Engineer: A phenylalanine ring lies exposed on a helical face of this bacterial DUF4145 domain-containing protein, beside leucines and arginines. Our binder is a nanobody, and both chains are numbered sequentially.

Target: MNTQPSPNFAFLAYHDARLVALATQAEEHFARDPAVTLFKLRQFGEVLAKRAAAKVALFVDPDEKQQFLIDRLFDRGAIGATQKQLFHDLRRVGNAAVHEDRGDHAEALHQLRMARELAVWFQRKVDSDYFEEG

Starting nanobody: EVQLQASGGGFVQPGGSLRLSCAASGSILKSDRYGWFRQAPGKEREFVSAIFYGREVISYYADSVKGRFTISRDNSKNTVYLQMNSLRAEDTATYYCAPLNSKDVRSDGDYWGQGTQVTVSS

Predicted starting complex, target first:
Amino acid sequence: MNTQPSPNFAFLAYHDARLVALATQAEEHFARDPAVTLFKLRQFGEVLAKRAAAKVALFVDPDEKQQFLIDRLFDRGAIGATQKQLFHDLRRVGNAAVHEDRGDHAEALHQLRMARELAVWFQRKVDSDYFEEG
Amino acid sequence: EVQLQASGGGFVQPGGSLRLSCAASGSILKSDRYGWFRQAPGKEREFVSAIFYGREVISYYADSVKGRFTISRDNSKNTVYLQMNSLRAEDTATYYCAPLNSKDVRSDGDYWGQGTQVTVSS
Repeated sequence: MNTQPSPNFAFLAYHDARLVALATQAEEHFARDPAVTLFKLRQFGEVLAKRAAAKVALFVDPDEKQQFLIDRLFDRGAIGATQKQLFHDLRRVGNAAVHEDRGDHAEALHQLRMARELAVWFQRKVDSDYFEEG
Repeated sequence: EVQLQASGGGFVQPGGSLRLSCAASGSILKSDRYGWFRQAPGKEREFVSAIFYGREVISYYADSVKGRFTISRDNSKNTVYLQMNSLRAEDTATYYCAPLNSKDVRSDGDYWGQGTQVTVSS
């Protein structure tokens, strides 16, 4: 059993271990079950959006749907248009994987890359906010 | 129409090695991501390996080939490779390469192009 954190996402451990666990699981399922990959990446997007909300002191109701949270993050200026689209893509594609029994490797690879782009963005935003406050 | 051409297959004994090549005929590789798939007679096409080639290189492998196969890309030769070591009878199949762009994924048809036969005979 490979239980090592993904080297592609390990830098997120300092922010939230769940992010690393979900991304690692997404990669572990990629070869044999890309639909599970897409589902795990939807969960990754949910956790990351909540971490971004926490960074700007935006309250998140436990029952709030991800689409509204993403839009609120954008309206608040916490994420830009590019991040908004990436978060929505993870949400929409992950939902389709559940409903359509759809999970091809091309979509899963694309969404793995998009999730990493969001992870890198989050890391840079945290670095910038720390610098600006300090 | 851009189709990828897989080549380098052949007959090999168990434990042997082969290197497959994937290139676009008369063109450069236009995608930053490619995959290898294989299909044995009477079986469905299955995933073998994928590479994303950007500022960072990311590769994935099916469990059955992990540790034995290596996917790589050589931009100077405009080719994606699959190095297959420690070959087994169950690796016998026609091998196909394809770009893994989500917009261009097709469920069937001529998208896959011609494959290359790998036969591992005990």

Analyst: That ring is the target's F30, contacted by the binder's framework residues F47 and Y60. All structures and binding effects here are computed estimates, not measurements.

Engineer: The first round is I51E+F52P+S102T. In CDR2, I51 grazes the target's L109 and F52 rests on its R113; in CDR3, S102 meets its E107. Is it true that this would leave binding unaffected?

Analyst: No, predicted binding drops sharply, and no reliable pose emerges. Burying a charge or losing the ring could be responsible, but the substitutions are not separated.

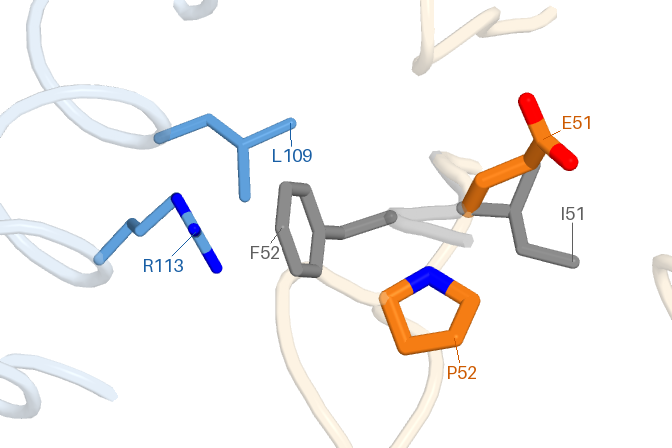
F52P and I51E overlaid on the earlier pose near L109 and R113, with old side chains gray, new ones orange and target residues blue. In every panel, a dashed line is a polar contact in that particular model; only those that persist from model to model count as bonds in the text.

Engineer: The binder's R33, in CDR1, touches the target's L109 and hydrogen-bonds to H110, close to the like-charged R113. My colleague thinks R33P binds more poorly. Is that true?

Analyst: The prediction agrees with your colleague. Proline keeps the L109 contact but loses the hydrogen bond, while the binder's S102 picks up H110. These contacts leave the cause unsettled.

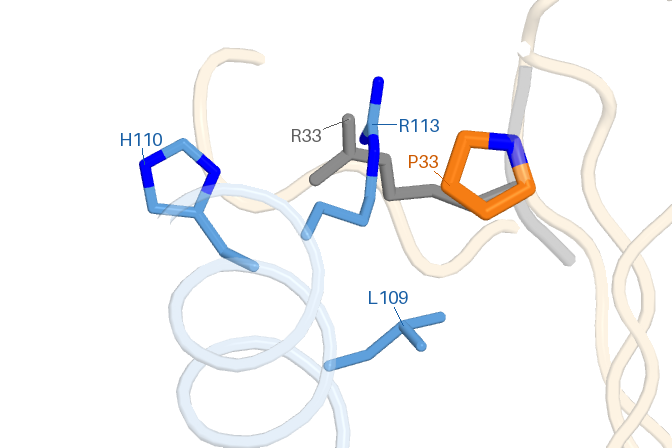
R33P beside the target's L109, H110 and R113.

Engineer: How does A50W+E56R+V105H look? In CDR2, A50 brushes the target's F30 and L109, and E56 forms a salt bridge with its R116. In CDR3, V105 just reaches its D104.

Analyst: Very poor: modelled binding deteriorates greatly, with no dependable placement. Tryptophan may crowd the site, and arginine may repel R116.

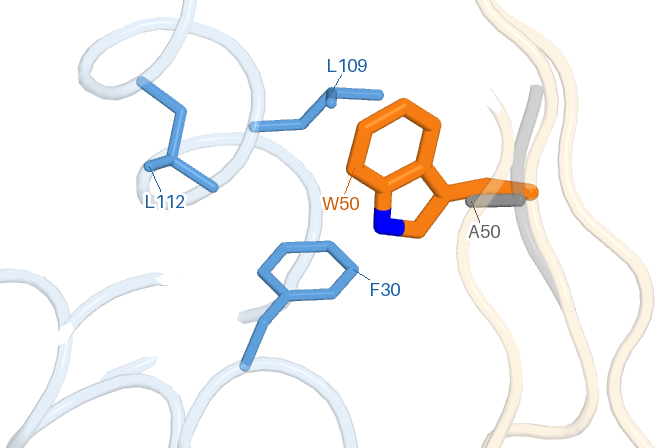
A50W overlaid on the earlier pose near the target's F30, L109 and L112.

Engineer: The binder's L100, in CDR3, sits against the target's A106 and L109. Describe the change in predicted affinity from L100I.

Analyst: It falls steeply, and the pose becomes uncertain. Isoleucine is equally large and greasy but branches nearer the backbone, so shape probably matters here.

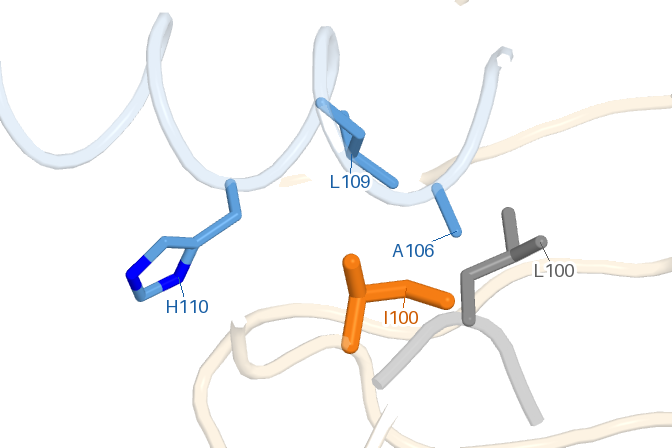
L100I beside the target's A106, L109 and H110.

Engineer: Does F52M+I58T favour binding or disfavour it? F52 lies on the target's R113, and I58, also in CDR2, on its N8.

Analyst: The prediction strongly disfavours it, offering no convincing pose. Losing a flat ring or shrinking a hydrophobic side chain could each weaken packing.

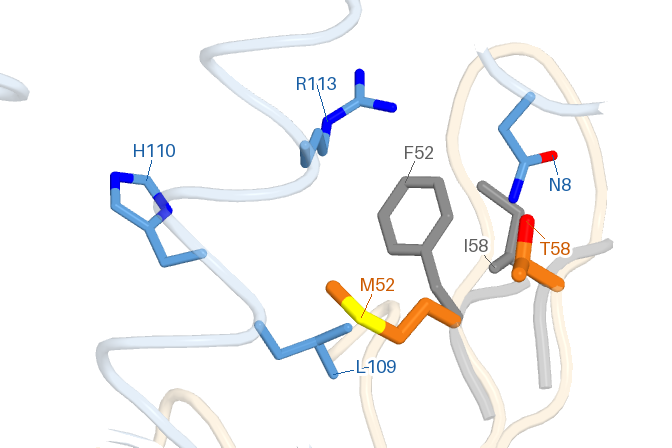
F52M and I58T overlaid on the earlier pose near the target's N8, L109, H110 and R113.

Engineer: Does R33T improve binding? It replaces the arginine that reaches the target's L109 and H110.

Analyst: No, predicted binding is much worse, with no trustworthy pose. Removing the positive charge near R113 is apparently not enough, and threonine's branched shape may fit badly.

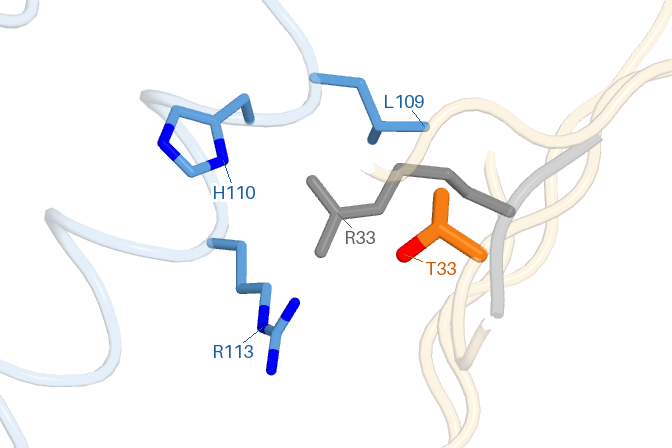
R33T beside the target's L109, H110 and R113.

Engineer: The binder's S102 contacts the target's E107. Is it true that S102P would leave binding unaffected?

Analyst: No, binding is expected to rise, making this the best design so far. Proline rests on the target's H110. The binder's F37 and L100 gain contact with the target's R102, and the binder's R45 forms a salt bridge with the target's D101. Proline may stiffen CDR3 in a useful shape.

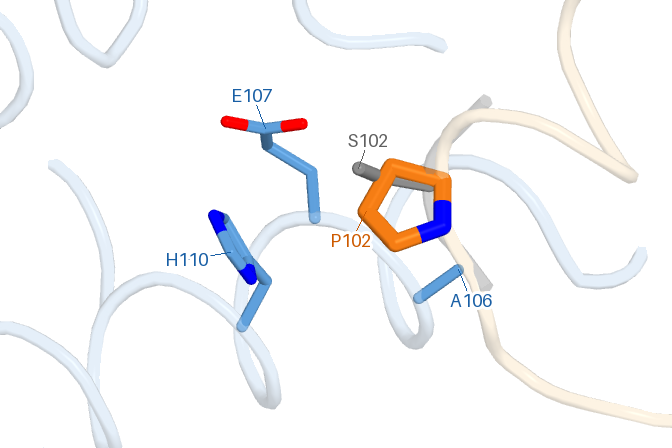
S102P beside the target's A106, E107 and H110.

Engineer: With that proline kept, the binder's L100 touches the target's R102, A106 and L109. My colleague expects L100V to bind more poorly. Your opinion?

Analyst: It is predicted to be far weaker, without a settled pose. Valine branches early like isoleucine and is shorter, so it probably cannot fill leucine's place.

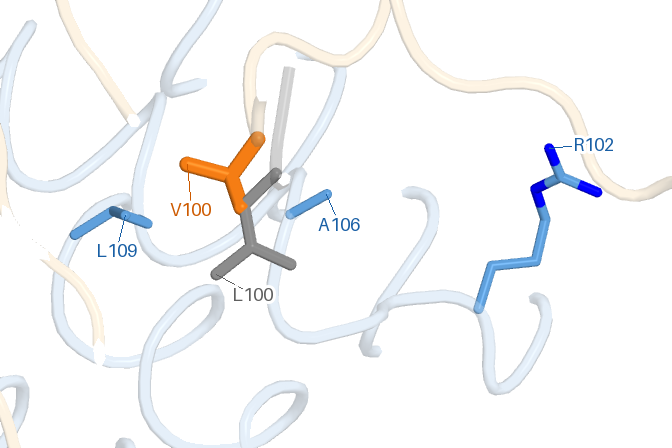
L100V beside the target's R102, A106 and L109.

Engineer: How does P102L look, replacing the proline against the target's H110?

Analyst: Poor: computed binding deteriorates severely, and the placement is unreliable. That suggests proline offers backbone restraint or compactness, beyond a greasy surface.

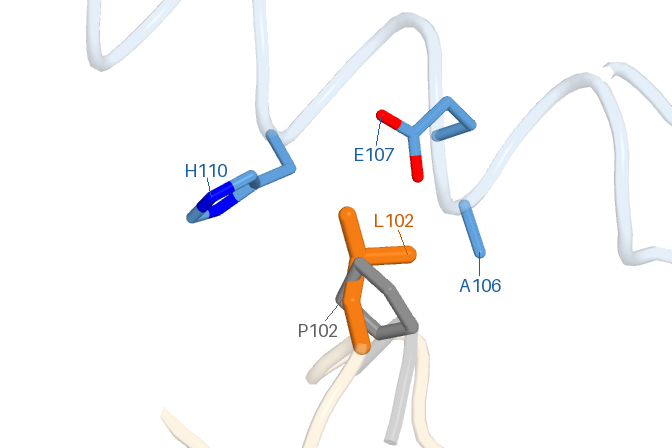
P102L overlaid on the earlier pose near the target's A106, E107 and H110.

Engineer: Describe the predicted effect of R33S+I58M. R33 still contacts the target's L109 and H110 near R113, while I58 now only skims its N8.

Analyst: Predicted affinity rises, and both substitutions are carried forward. Serine hardly touches L109, but methionine reaches the target's N8 and L112. The binder's F52 gains L109, while its Y111 loses the target's R102. Added hydrophobic contact and less repulsion could both help, though neither substitution is isolated. The H110 hydrogen bond appears dispensable here.

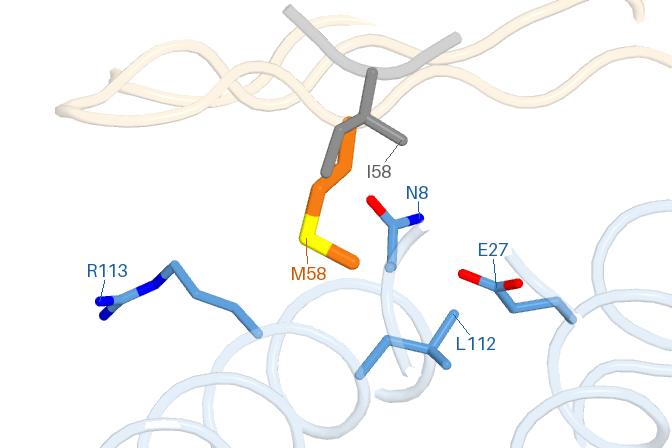
I58M beside the target's N8, E27, L112 and R113.

Engineer: Does S33T+F52Q+L100V favour binding? S33 grazes the target's L109, F52 covers its L109 and R113, and L100 meets its R102, A106 and L109.

Analyst: It is heavily disfavoured in the prediction, with no credible pose. L100V was already damaging alone, so this says little about the other two.

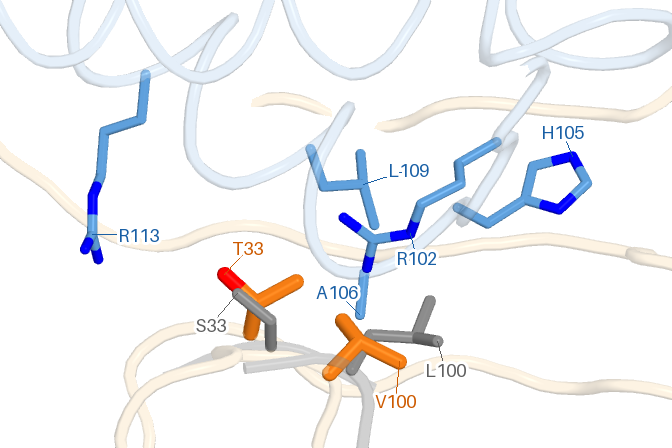
L100V and S33T near the target's R102, H105, A106, L109 and R113.

Engineer: Does F52Y+D108E+G109W improve binding? F52 lies against the target's L109 and R113; the binder's D108 and G109, in CDR3, have no lasting contact.

Analyst: No, it is modelled as roughly neutral and is not kept. Tyrosine retains both contacts, the other two stay clear, and the binder's M58 gains the target's R116. Either aromatic ring seems to serve.

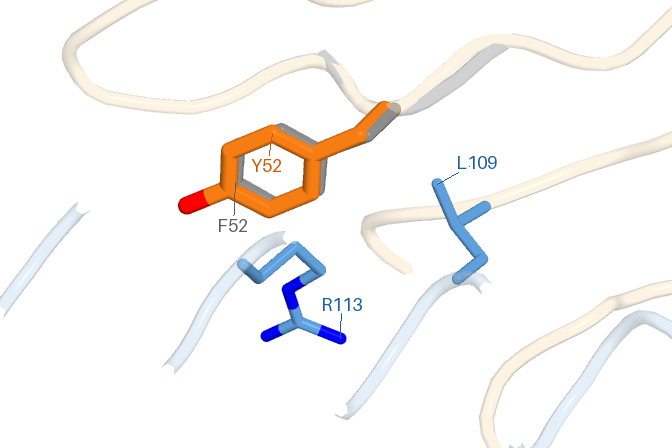
F52Y beside the target's L109 and R113.

Engineer: The binder's K103, in CDR3, makes no persistent target contact. Is it true that K103R would leave binding unaffected?

Analyst: Yes, predicted binding is essentially unchanged, so the best design so far stands. Arginine keeps the charge and likewise finds no partner.

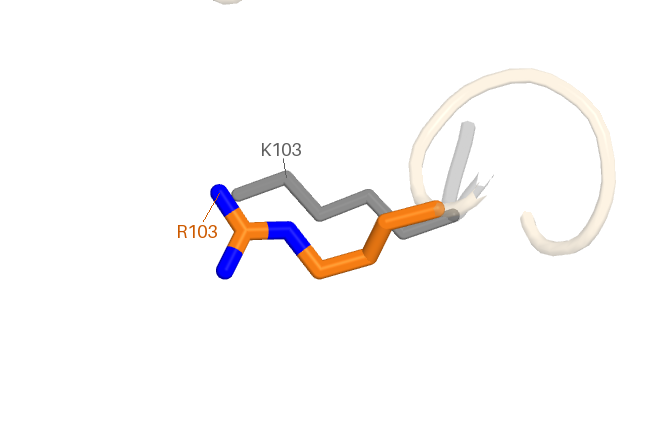
K103R, with no target residue close enough to be drawn.

Engineer: My colleague thinks E56D+L100W+V105W binds more poorly. E56 pairs with the target's R116, L100 and V105 both touch its R102 and A106, and L100 also meets L109. Is that so?

Analyst: Yes, predicted binding is far poorer, and no pose is convincing. Two tryptophans may overfill the space around A106, though aspartate's share is unknown.

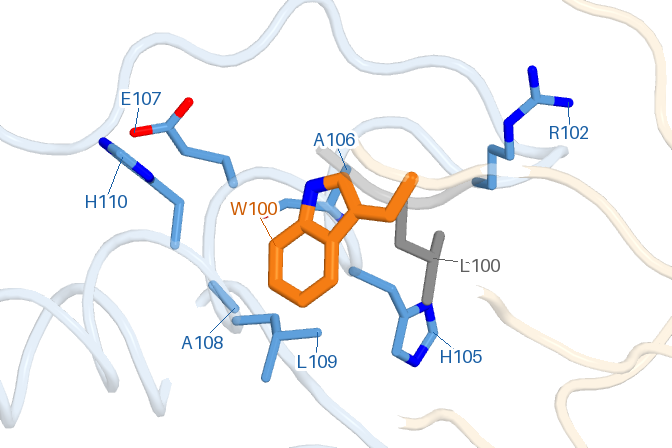
L100W overlaid on the earlier pose near the target's R102, H105, A106 and L109.

Engineer: How does L100N+D110N look? L100 nestles against the target's R102, A106 and L109, while the binder's D110, in CDR3, has no stable contact.

Analyst: Poor: expected binding falls a long way, leaving the pose unresolved. Asparagine resembles leucine in outline but is polar, which probably suits this hydrophobic patch badly. D110N cannot be judged separately.

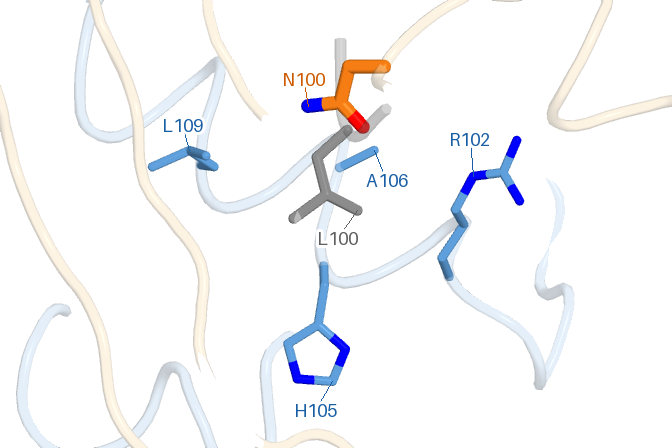
L100N beside the target's R102, H105, A106 and L109.

Engineer: Describe the predicted effect of S33T+P99L+D108N. S33 brushes the target's L109, the backbone of P99 in CDR3 hydrogen-bonds to its R102, and D108 has no steady partner.

Analyst: Predicted affinity falls sharply, and the pose shifts. Threonine contacts L109, but L99 loses the hydrogen bond and N108 stays clear. The binder's A50 and F52 lose the target's F30 and L109 respectively, although M58 gains R116. Threonine may displace the neighbouring ring, or losing proline may reshape CDR3.

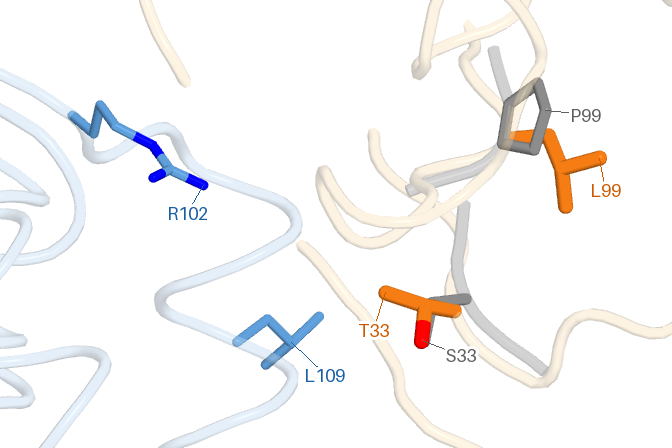
S33T and P99L near the target's R102 and L109.

Engineer: Does E56V+N101V+K103R favour binding or disfavour it? E56 has its salt bridge to the target's R116, N101 in CDR3 grazes its A106, and K103 has no regular contact.

Analyst: The prediction favours it, and all three are kept. V56 lies against R116, V101 still hardly touches A106, and R103 stays clear, while the binder's P102 loses a contact with A106. The salt bridge seems replaceable by packing. K103R was neutral alone, which points to the valines, but the contacts do not explain the gain.

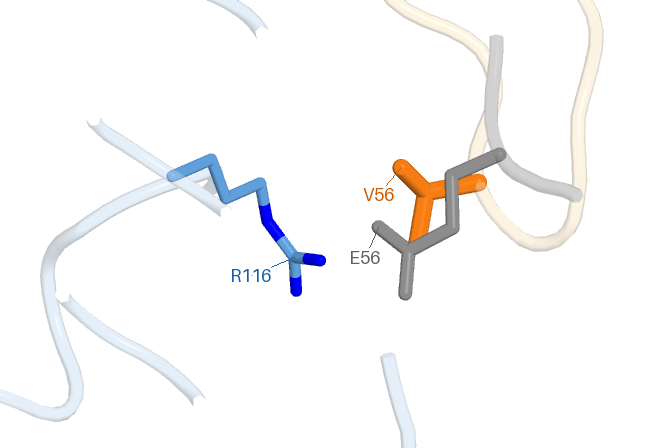
E56V beside the target's R116.

Engineer: Which design is best overall?

Analyst: The one carrying R33S+E56V+I58M+N101V+S102P+K103R. It is predicted to bind far better than the start, with a confidently modelled interface.

Final nanobody: EVQLQASGGGFVQPGGSLRLSCAASGSILKSDSYGWFRQAPGKEREFVSAIFYGRVVMSYYADSVKGRFTISRDNSKNTVYLQMNSLRAEDTATYYCAPLVPRDVRSDGDYWGQGTQVTVSS

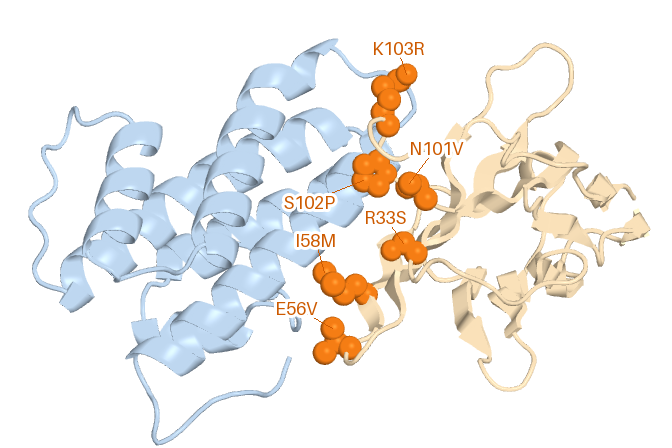
The final complex, with the target pale blue, the binder pale orange and side chains that differ from the start as orange spheres.

Engineer: What does this target want from a binder?

Analyst: The predictions favour close hydrophobic packing around its F30 and L109, edged by polar contacts. The binder's F47 covers the target's F30, A31 and H105, and A50 also meets F30. Y60 contacts the target's F30, L109 and L112 and hydrogen-bonds to E27. The binder's D32 and D63 form salt bridges with the target's R113 and R32 respectively. Of these binder positions, only A50 is varied, and never alone.

The clearest preferences are leucine at binder position 100, against the target's A106 and L109, and proline at 102, against its H110. An aromatic ring at 52 suits the target's L109 and R113. Serine at 33, valine at 56 and methionine at 58 are favoured in combinations, with methionine spanning the target's N8, L112, R113 and R116.

The predictions argue against isoleucine or valine at 100, leucine at 102, and threonine or proline at 33. Less certainly, since the evidence comes from combined substitutions, they discourage losing the ring at 52 or the proline at 99, a polar residue at 100, and tryptophan at 50, 100 or 105.